# Fitting a minibinder to a PTS EIIB type-3 domain

The surface this binder covers includes a glycine-rich loop, the helix that follows it, a proline-bearing loop and a largely nonpolar helical patch. It belongs to a PTS EIIB type-3 domain-containing protein from Erysipelotrichales. All structures and binding changes here are computed predictions, not measurements.

Target sequence: MKILLVCAGGLSSSIVMKKVRKYGEEIGEDIVIEAVGVADCEEEAQKGYDCVLTAPQVRNRFKELQKMVSIPIEAMAPQDYAIGNAKNIVALAKKISAGKA

Starting minibinder, 67 residues: PLPPEELEVFENIVRTVFKGDDEDFRRFKRRFKEETGNSFENMRPREIDMFYVVLMEVVDEKKAEQQ

Co-folded model of the target and the binder:
Amino acid sequence: MKILLVCAGGLSSSIVMKKVRKYGEEIGEDIVIEAVGVADCEEEAQKGYDCVLTAPQVRNRFKELQKMVSIPIEAMAPQDYAIGNAKNIVALAKKISAGKA
Amino acid sequence: PLPPEELEVFENIVRTVFKGDDEDFRRFKRRFKEETGNSFENMRPREIDMFYVVLMEVVDEKKAEQQ
């Protein structure tokens, strides 16, 4: 599972990504997650990601991002991002990725 | 500062995380002011990342205290 996180930058996204990677290790799944800014999202999304998740900080750019990418994309629930709820984040990624076929 | 309707969105996130506990909300606001130098009620857009960082810190501290 390879997830592209679109964020505004900063420390919170790094914390969330670490929690998602740790969760993958705990459940024995190879979960790759990488961050990108809005400006680079279209190009980065073409590099073999299964889906795009947007952080709450870029919520006002979601419709713009949705038009730019051809792979599944969804906005994370703010409370899941705030807790770093890796189980819910990975479940969302799996749900929208299963729809891409 | 954020408009009241936008600030309400962030307030609701905090209340959801702490299941409406007022003491936890006051703890978050105290920590937000300590970390940013600004009150939560006057939060500006550039402080939104610190909002999430502070919220994550308080959640983790509370979790550790219950161990």
């Amino acid at each position: 599972m390879k997830i592209l996180l679109v964020c505004a930058g900063g420390l919170s996204s790094s914390i969330v990504m670490k929690k998602v990677r740790k969760y993958g290790e705990e459940i024995g799944e190879d979960i790759v997650i990488e961050a990108v800014g809005v400006a680079d999202c279209e190009e980065e999304a073409q590099k073999g990601y299964d889906c795009v998740l947007t952080a709450p900080q870029v919520r006002n750019r979601f419709k713009e991002l949705q038009k730019m990418v051809s792979i599944p994309i969804e906005a994370m629930a703010p409370q899941d991002y705030a807790i770093g709820n890796a189980k819910n984040i990975v479940a969302l990624a799996k749900k929208i990725s299963a729809g891409k076929a | 500062p954020l408009p009241p309707e936008e600030l309400e969105v962030f307030e609701n996130i905090v209340r959801t995380v702490f299941k409406g506990d007022d003491e936890d909300f006051r703890r978050f606001k105290r920590r937000f002011k300590e970390e940013t130098g600004n009150s939560f009620e006057n939060m500006r857009p550039r402080e939104i990342d610190m909002f999430y960082v502070v919220l994550m810190e308080v959640v983790d501290e509370k979790k550790a205290e219950q161990q």

Residues are the binder's unless marked as the target's. Helix 3 supplies most of the starting interface. Asp49 lies against target Gly10 and hydrogen-bonds to target Ser12 and the backbone of target Leu11, while Val53 rests on target Leu11 and Ser12. Tyr52 spans target Pro56, Gln57, Tyr81 and Ala82. Leu55 meets target Ala82, Met56 covers target Ser12, Ile15, Tyr81 and Ala82, and Asp60 forms a salt bridge with target Lys19. From helix 1, Ile13 reaches target Pro78 and Val17 reaches target Ile83.

Each mutant is made from, and compared with, the baseline: the best design so far.

## The nonpolar faces of helices 1 and 3

Problem 1. With Val17→Leu + Val53→Ile + Leu55→Tyr + Met56→Leu, does the binder become less sticky toward the target?

Solution. Yes, it is predicted to be less sticky, so the baseline stays. The original side chains all pack against the target, from its Leu11 across to its Ile83, and the mutant cannot be placed reliably. The replacements remain largely hydrophobic, which suggests a problem of shape, though none can be singled out.

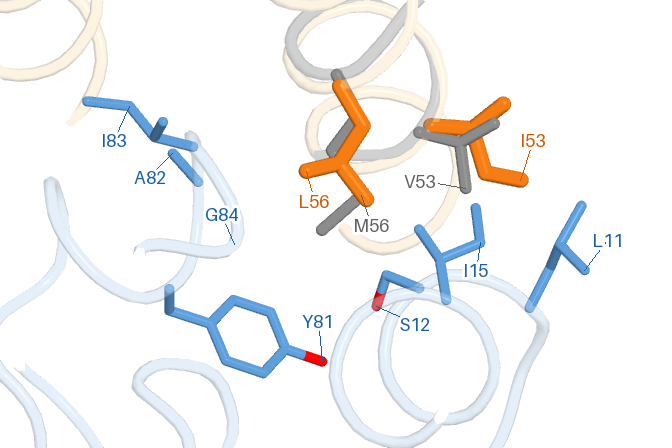
Met56→Leu and Val53→Ile are laid onto the earlier pose near target Leu11, Ser12, Ile15 and Tyr81, with old side chains gray, new ones orange and target residues blue. The close-ups each come from a single predicted structure, whose polar contacts are dashed; the text follows the consensus of the predictions, so the two can differ.

Problem 2. Compare the Tyr52→Ser mutant with the baseline: which binds the target more tightly?

Solution. The baseline does, in the prediction, and is kept. Tyrosine's broad ring links the target's Pro56 and Gln57 to its Tyr81 and Ala82. Serine is probably too small to cover that surface, and no dependable binding arrangement emerges.

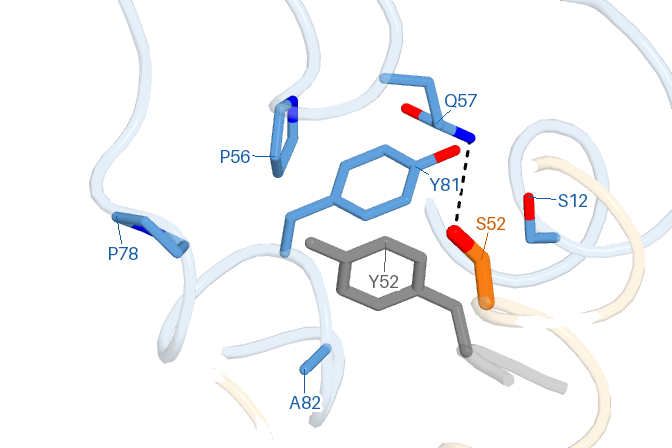
Tyr52→Ser is shown with target Pro56, Gln57, Tyr81 and Ala82.

Problem 3. Does Ile13→Leu give the target a stronger partner than the baseline?

Solution. Yes, a far stronger predicted partner, which becomes the baseline. Leucine keeps isoleucine's contact with target Pro78 and adds target Gln79. The two side chains are the same size, but leucine branches farther from the backbone, which may fit this patch better. Its greater preference for helices may also steady helix 1.

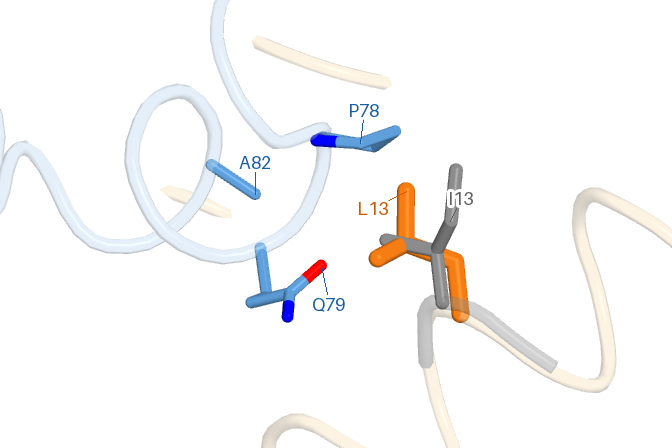
Ile13→Leu is shown beside target Pro78, Gln79 and Ala82.

Problem 4. Is it correct to say that Ile48→Leu + Tyr52→Gln + Leu55→Lys + Lys63→Arg outperforms the baseline in binding?

Solution. No; it is predicted to underperform by a wide margin and is dropped. Ile48 and Lys63 only graze target Gln57 and Ile83, respectively, whereas Tyr52 and Leu55 both press on target Ala82. The mutant has no trustworthy placement. Polar and charged groups plausibly suit that nonpolar spot poorly, although the replacements are not tested separately.

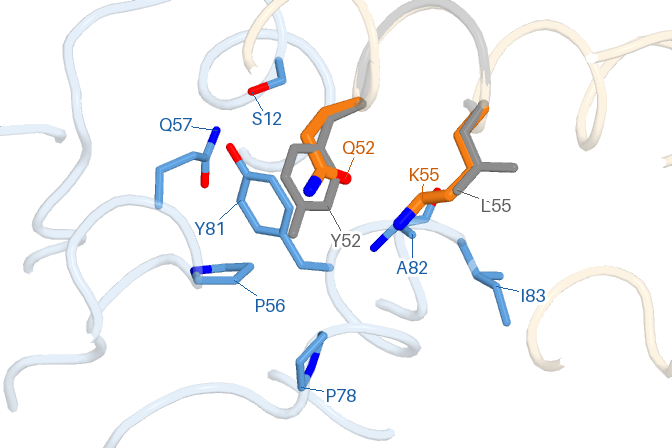
Tyr52→Gln and Leu55→Lys are laid onto the earlier pose near target Pro56, Gln57, Tyr81 and Ala82.

Problem 5. With Leu13→Arg + Val17→Ile + Tyr52→Lys + Met56→Leu, does the binder become less sticky?

Solution. Yes, far less sticky by prediction, and the baseline stands. The old side chains cover the target patch that includes Pro78, Tyr81, Ala82 and Ile83; where the new ones would sit is uncertain. Burying the charges of arginine and lysine there would probably be costly, but the milder replacements could contribute too.

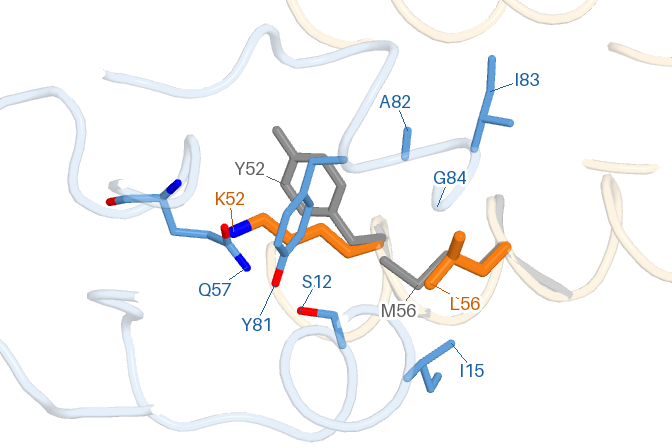
Met56→Leu and Tyr52→Lys are laid onto the earlier pose near target Ile15, Gln57, Tyr81 and Ala82.

## The center, the rim and the scaffold

Problem 6. Compare Val9→Glu + Met56→Ala with the baseline: which binds more tightly?

Solution. The mutant is predicted to, and both replacements are carried forward. Val9 in helix 1 has no lasting target contact, but glutamate forms a salt bridge with target Arg59. Meanwhile, Ala56 gives up methionine's broad packing and only brushes target Ile15 and Ala82. The new charge pair may outweigh that loss, or alanine may let helix 3 settle more comfortably. This mutant cannot distinguish the two.

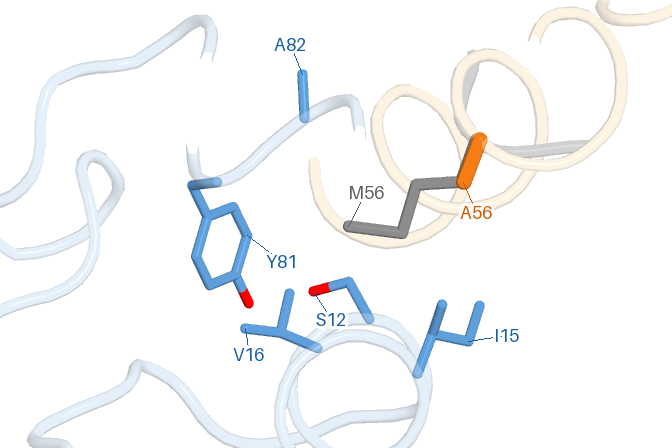
Met56→Ala is shown with target Ser12, Ile15, Tyr81 and Ala82.

Problem 7. Does Asp24→Leu give the target a stronger partner?

Solution. No, the predicted partner is about equivalent, and the baseline keeps Asp24. Neither side chain makes steady contact with the target from this spot in helix 2, which probably explains why trading a charge for a hydrocarbon matters so little.

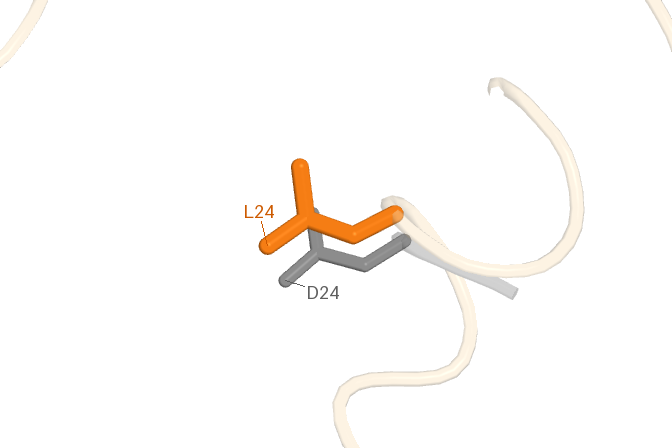
Asp24→Leu is shown with no target residue close enough to draw.

Problem 8. Is it correct to say that Val14→Ala + Ser39→Glu outperforms the baseline?

Solution. No; its modelled binding is weaker, and it is set aside. Neither position 14 in helix 1 nor position 39 in a loop holds the target, before or after. Yet Leu55 loses its packing against target Ala82, suggesting an indirect effect on how the helices sit.

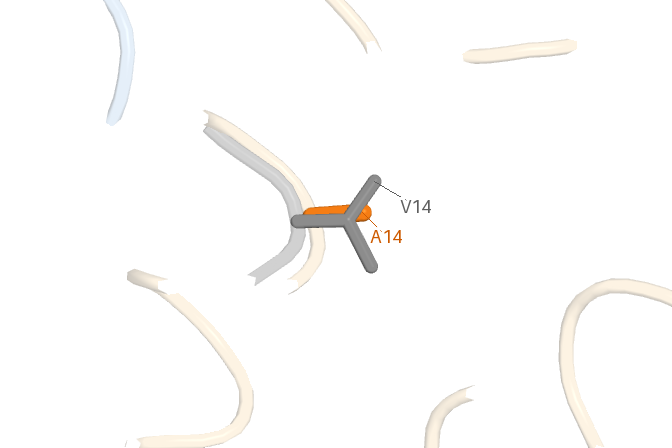
Val14→Ala is shown without target residues, as none lies near enough.

## Around target Pro78 and Ile83

Problem 9. With Leu13→Phe, does the binder become less sticky?

Solution. Yes, it is expected to be far less sticky, so Leu13 stays. Leucine fits against target Pro78 and Gln79, while phenylalanine leaves the binder without a convincing position. The rigid ring is probably too bulky here: being hydrophobic is not enough.

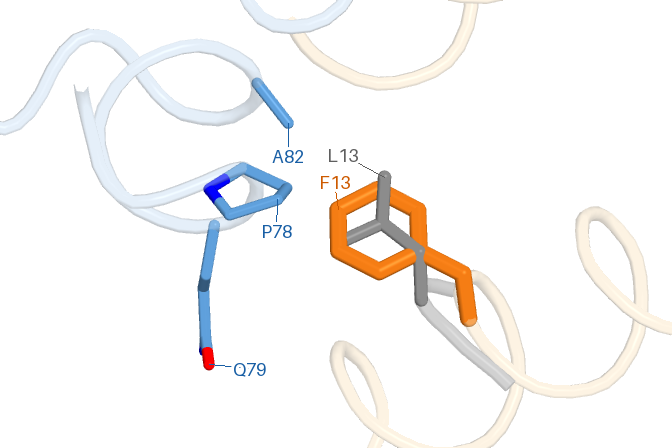
Leu13→Phe is shown beside target Pro78, Gln79 and Ala82.

Problem 10. Compare Glu8→Arg + Phe10→Tyr + Asn42→Gln + Val59→Ala with the baseline: which binds more tightly?

Solution. The mutant does, as modelled, and it becomes the baseline. Positions 8 in helix 1 and 42 in a loop make no steady target contact in either form. Tyr10, with its added hydroxyl, lightly touches target Arg59, where phenylalanine has no lasting contact. In helix 3, valine's packing on target Ile83 shrinks to a glancing touch from Ala59. These small shifts do not clearly explain the gain.

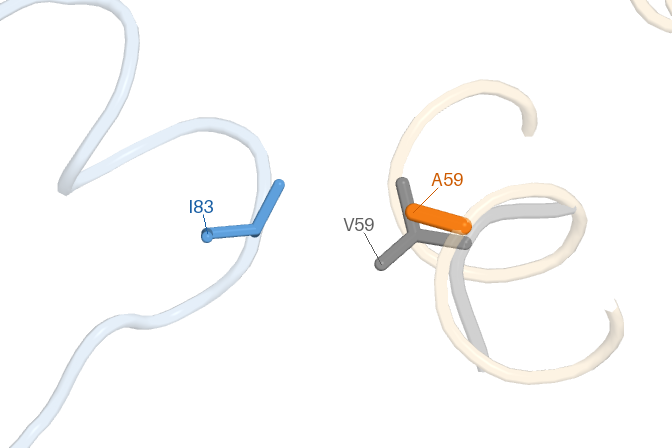
Val59→Ala is shown next to target Ile83.

Problem 11. Does Ala59→Leu give the target a stronger partner?

Solution. No, a weaker one is predicted, and Ala59 remains. Leucine restores packing on target Ile83, and Leu13 even gains contact with target Ala82. More contact therefore need not mean a better fit. Perhaps bulk here nudges helix 3 out of its preferred position, though the contacts alone do not show why.

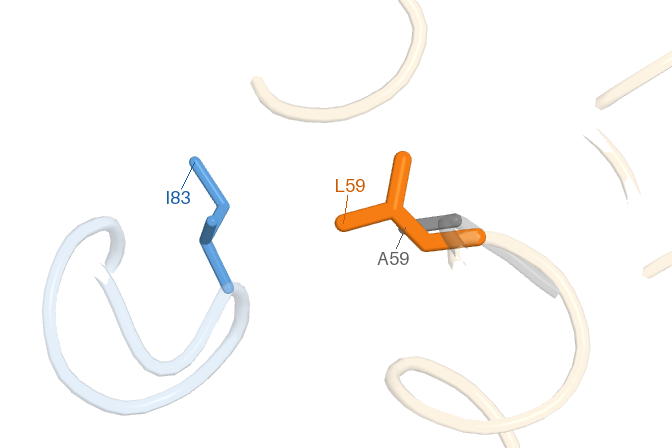
Ala59→Leu is shown next to target Ile83.

## The target's loops and its Arg59

Problem 12. Is it correct to say that Glu9→Trp + Tyr10→Glu + Asp49→Val + Val53→Leu outperforms the baseline?

Solution. No; its computed binding is far weaker, and the baseline holds. Tryptophan cannot reproduce Glu9's salt bridge to target Arg59, which Tyr10 also brushes. Valine lacks the oxygens with which Asp49 hydrogen-bonds to target Ser12 and the backbone of target Leu11 and Ser12. Val53, resting on target Leu11, Ser12 and Ile15, also grows. No reliable complex emerges, plausibly because the polar anchors are gone.

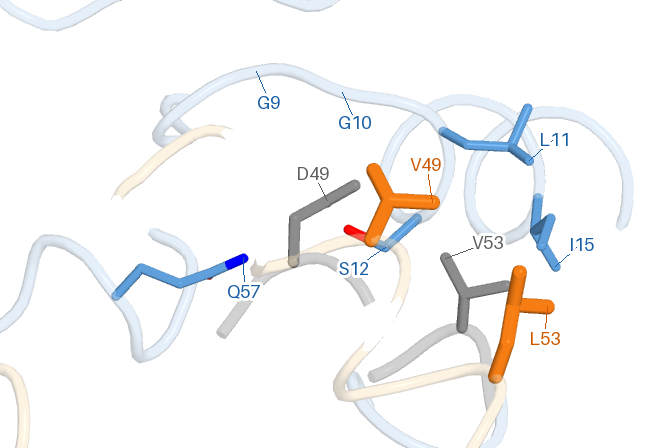
Asp49→Val and Val53→Leu are shown with target Gly10, Leu11, Ser12 and Ile15.

Problem 13. With Tyr10→His + Val14→Ala + Phe18→Leu + Gln66→Ala, does the binder become less sticky?

Solution. Yes, less sticky in the prediction, so nothing is adopted. His10 loses the light touch on target Arg59, and the other replaced positions have no steady target contact either way. Elsewhere, Val17 gains target Gln79 while Leu55 loses target Ala82. That same loss accompanies Val14→Ala in Problem 8, hinting that Val14 supports the interface indirectly, although it is never changed alone.

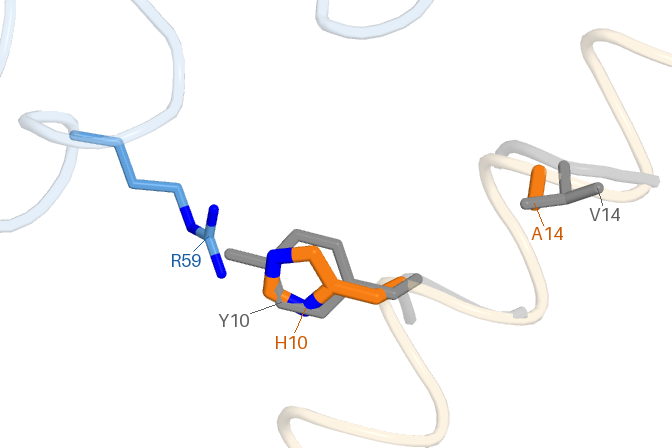
Tyr10→His and Val14→Ala are shown with target Arg59.

Problem 14. Compare Tyr10→Phe + Leu13→Val + Asp49→Tyr + Ala59→Pro with the baseline: which binds more tightly?

Solution. The baseline does, by a large predicted margin, and it stays. The mutant's position is unresolved, and several causes are plausible. Tyrosine may crowd Asp49's site by target Gly10, valine may fall short of target Pro78 and Gln79, and proline may kink helix 3 near target Ile83. Phe10 may also forfeit the touch on target Arg59.

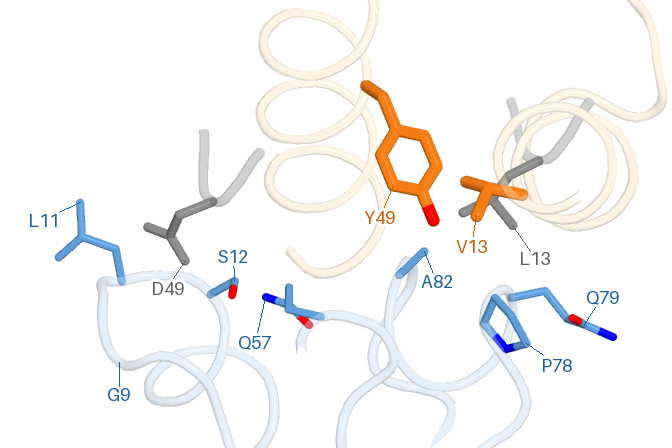
Asp49→Tyr and Leu13→Val are laid onto the earlier pose near target Leu11, Ser12, Pro78 and Gln79.

Problem 15. Does Glu9→Gln + Ile48→His + Asp49→Val + Val53→Tyr give the target a stronger partner?

Solution. No, a far weaker one is predicted, leaving the baseline unchanged. Gln9 lacks the charge that pairs with target Arg59, His48 alters a slight contact with target Gln57, and Tyr53 puts a large ring where valine meets target Leu11, Ser12 and Ile15. The new contacts cannot be assigned with confidence. Losing Asp49 is again a suspect, since a carboxylate suits the exposed backbone NH groups at the start of a target helix.

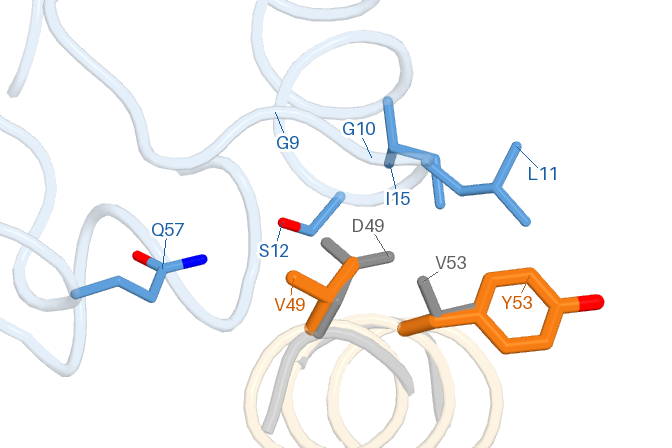
Asp49→Val and Val53→Tyr are laid onto the earlier pose near target Gly10, Leu11, Ser12 and Ile15.

Problem 16. Is it correct to say that Tyr52→Ile outperforms the baseline?

Solution. No; it is predicted to bind far more weakly, and Tyr52 is retained. Tyrosine's spread over target Pro56, Gln57, Tyr81 and Ala82 gives way to an uncertain complex. Since both small, polar serine and hydrophobic isoleucine lose ground as single replacements, this site probably favors the ring's reach and flat shape.

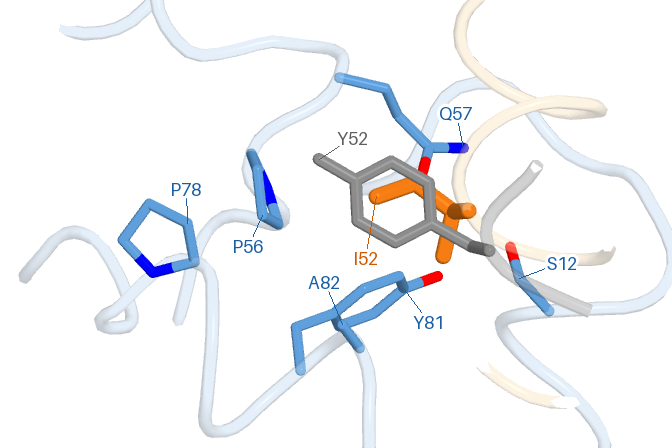
Tyr52→Ile is shown with target Pro56, Gln57, Tyr81 and Ala82.

## The whole interface

The best design overall is the mutant from Problem 10, predicted to bind far better than the start. It carries Glu8→Arg + Val9→Glu + Phe10→Tyr + Ile13→Leu + Asn42→Gln + Met56→Ala + Val59→Ala.

Final sequence: PLPPEELREYENLVRTVFKGDDEDFRRFKRRFKEETGNSFEQMRPREIDMFYVVLAEVADEKKAEQQ

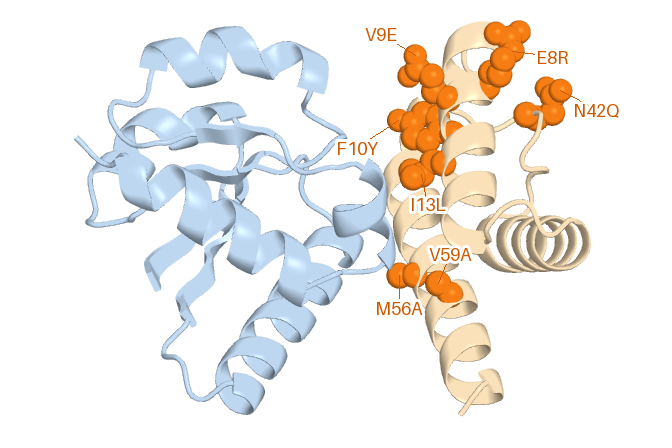
The final complex is shown with the target pale blue, the binder pale orange and side chains that differ from the start as orange spheres.

The predictions favor closely fitted packing with polar anchors around it. The clearest preferences, backed by single replacements, are leucine at 13 against target Pro78 and Gln79, and tyrosine at 52 across target Pro56, Gln57, Tyr81 and Ala82. Modest nonpolar side chains complete the packing: Val17 on target Ile83, Val53 on target Leu11, Ser12 and Ile15, and Leu55 on target Ala82. Alanine suffices at 56 and is preferred to leucine at 59.

The favored polar anchors are Asp49, hydrogen-bonding at target Leu11 and Ser12, and the acids Glu9 and Asp60, facing target Arg59 and Lys19. Evidence for Asp49 and Glu9 comes only from combined replacements, and Asp60 is never varied. The predictions argue against losing the ring at 52, adding one at 13, or enlarging position 59 just to gain contact. More tentatively, they discourage charges on the nonpolar patch, replacing Asp49, trimming Val14 and putting proline in helix 3.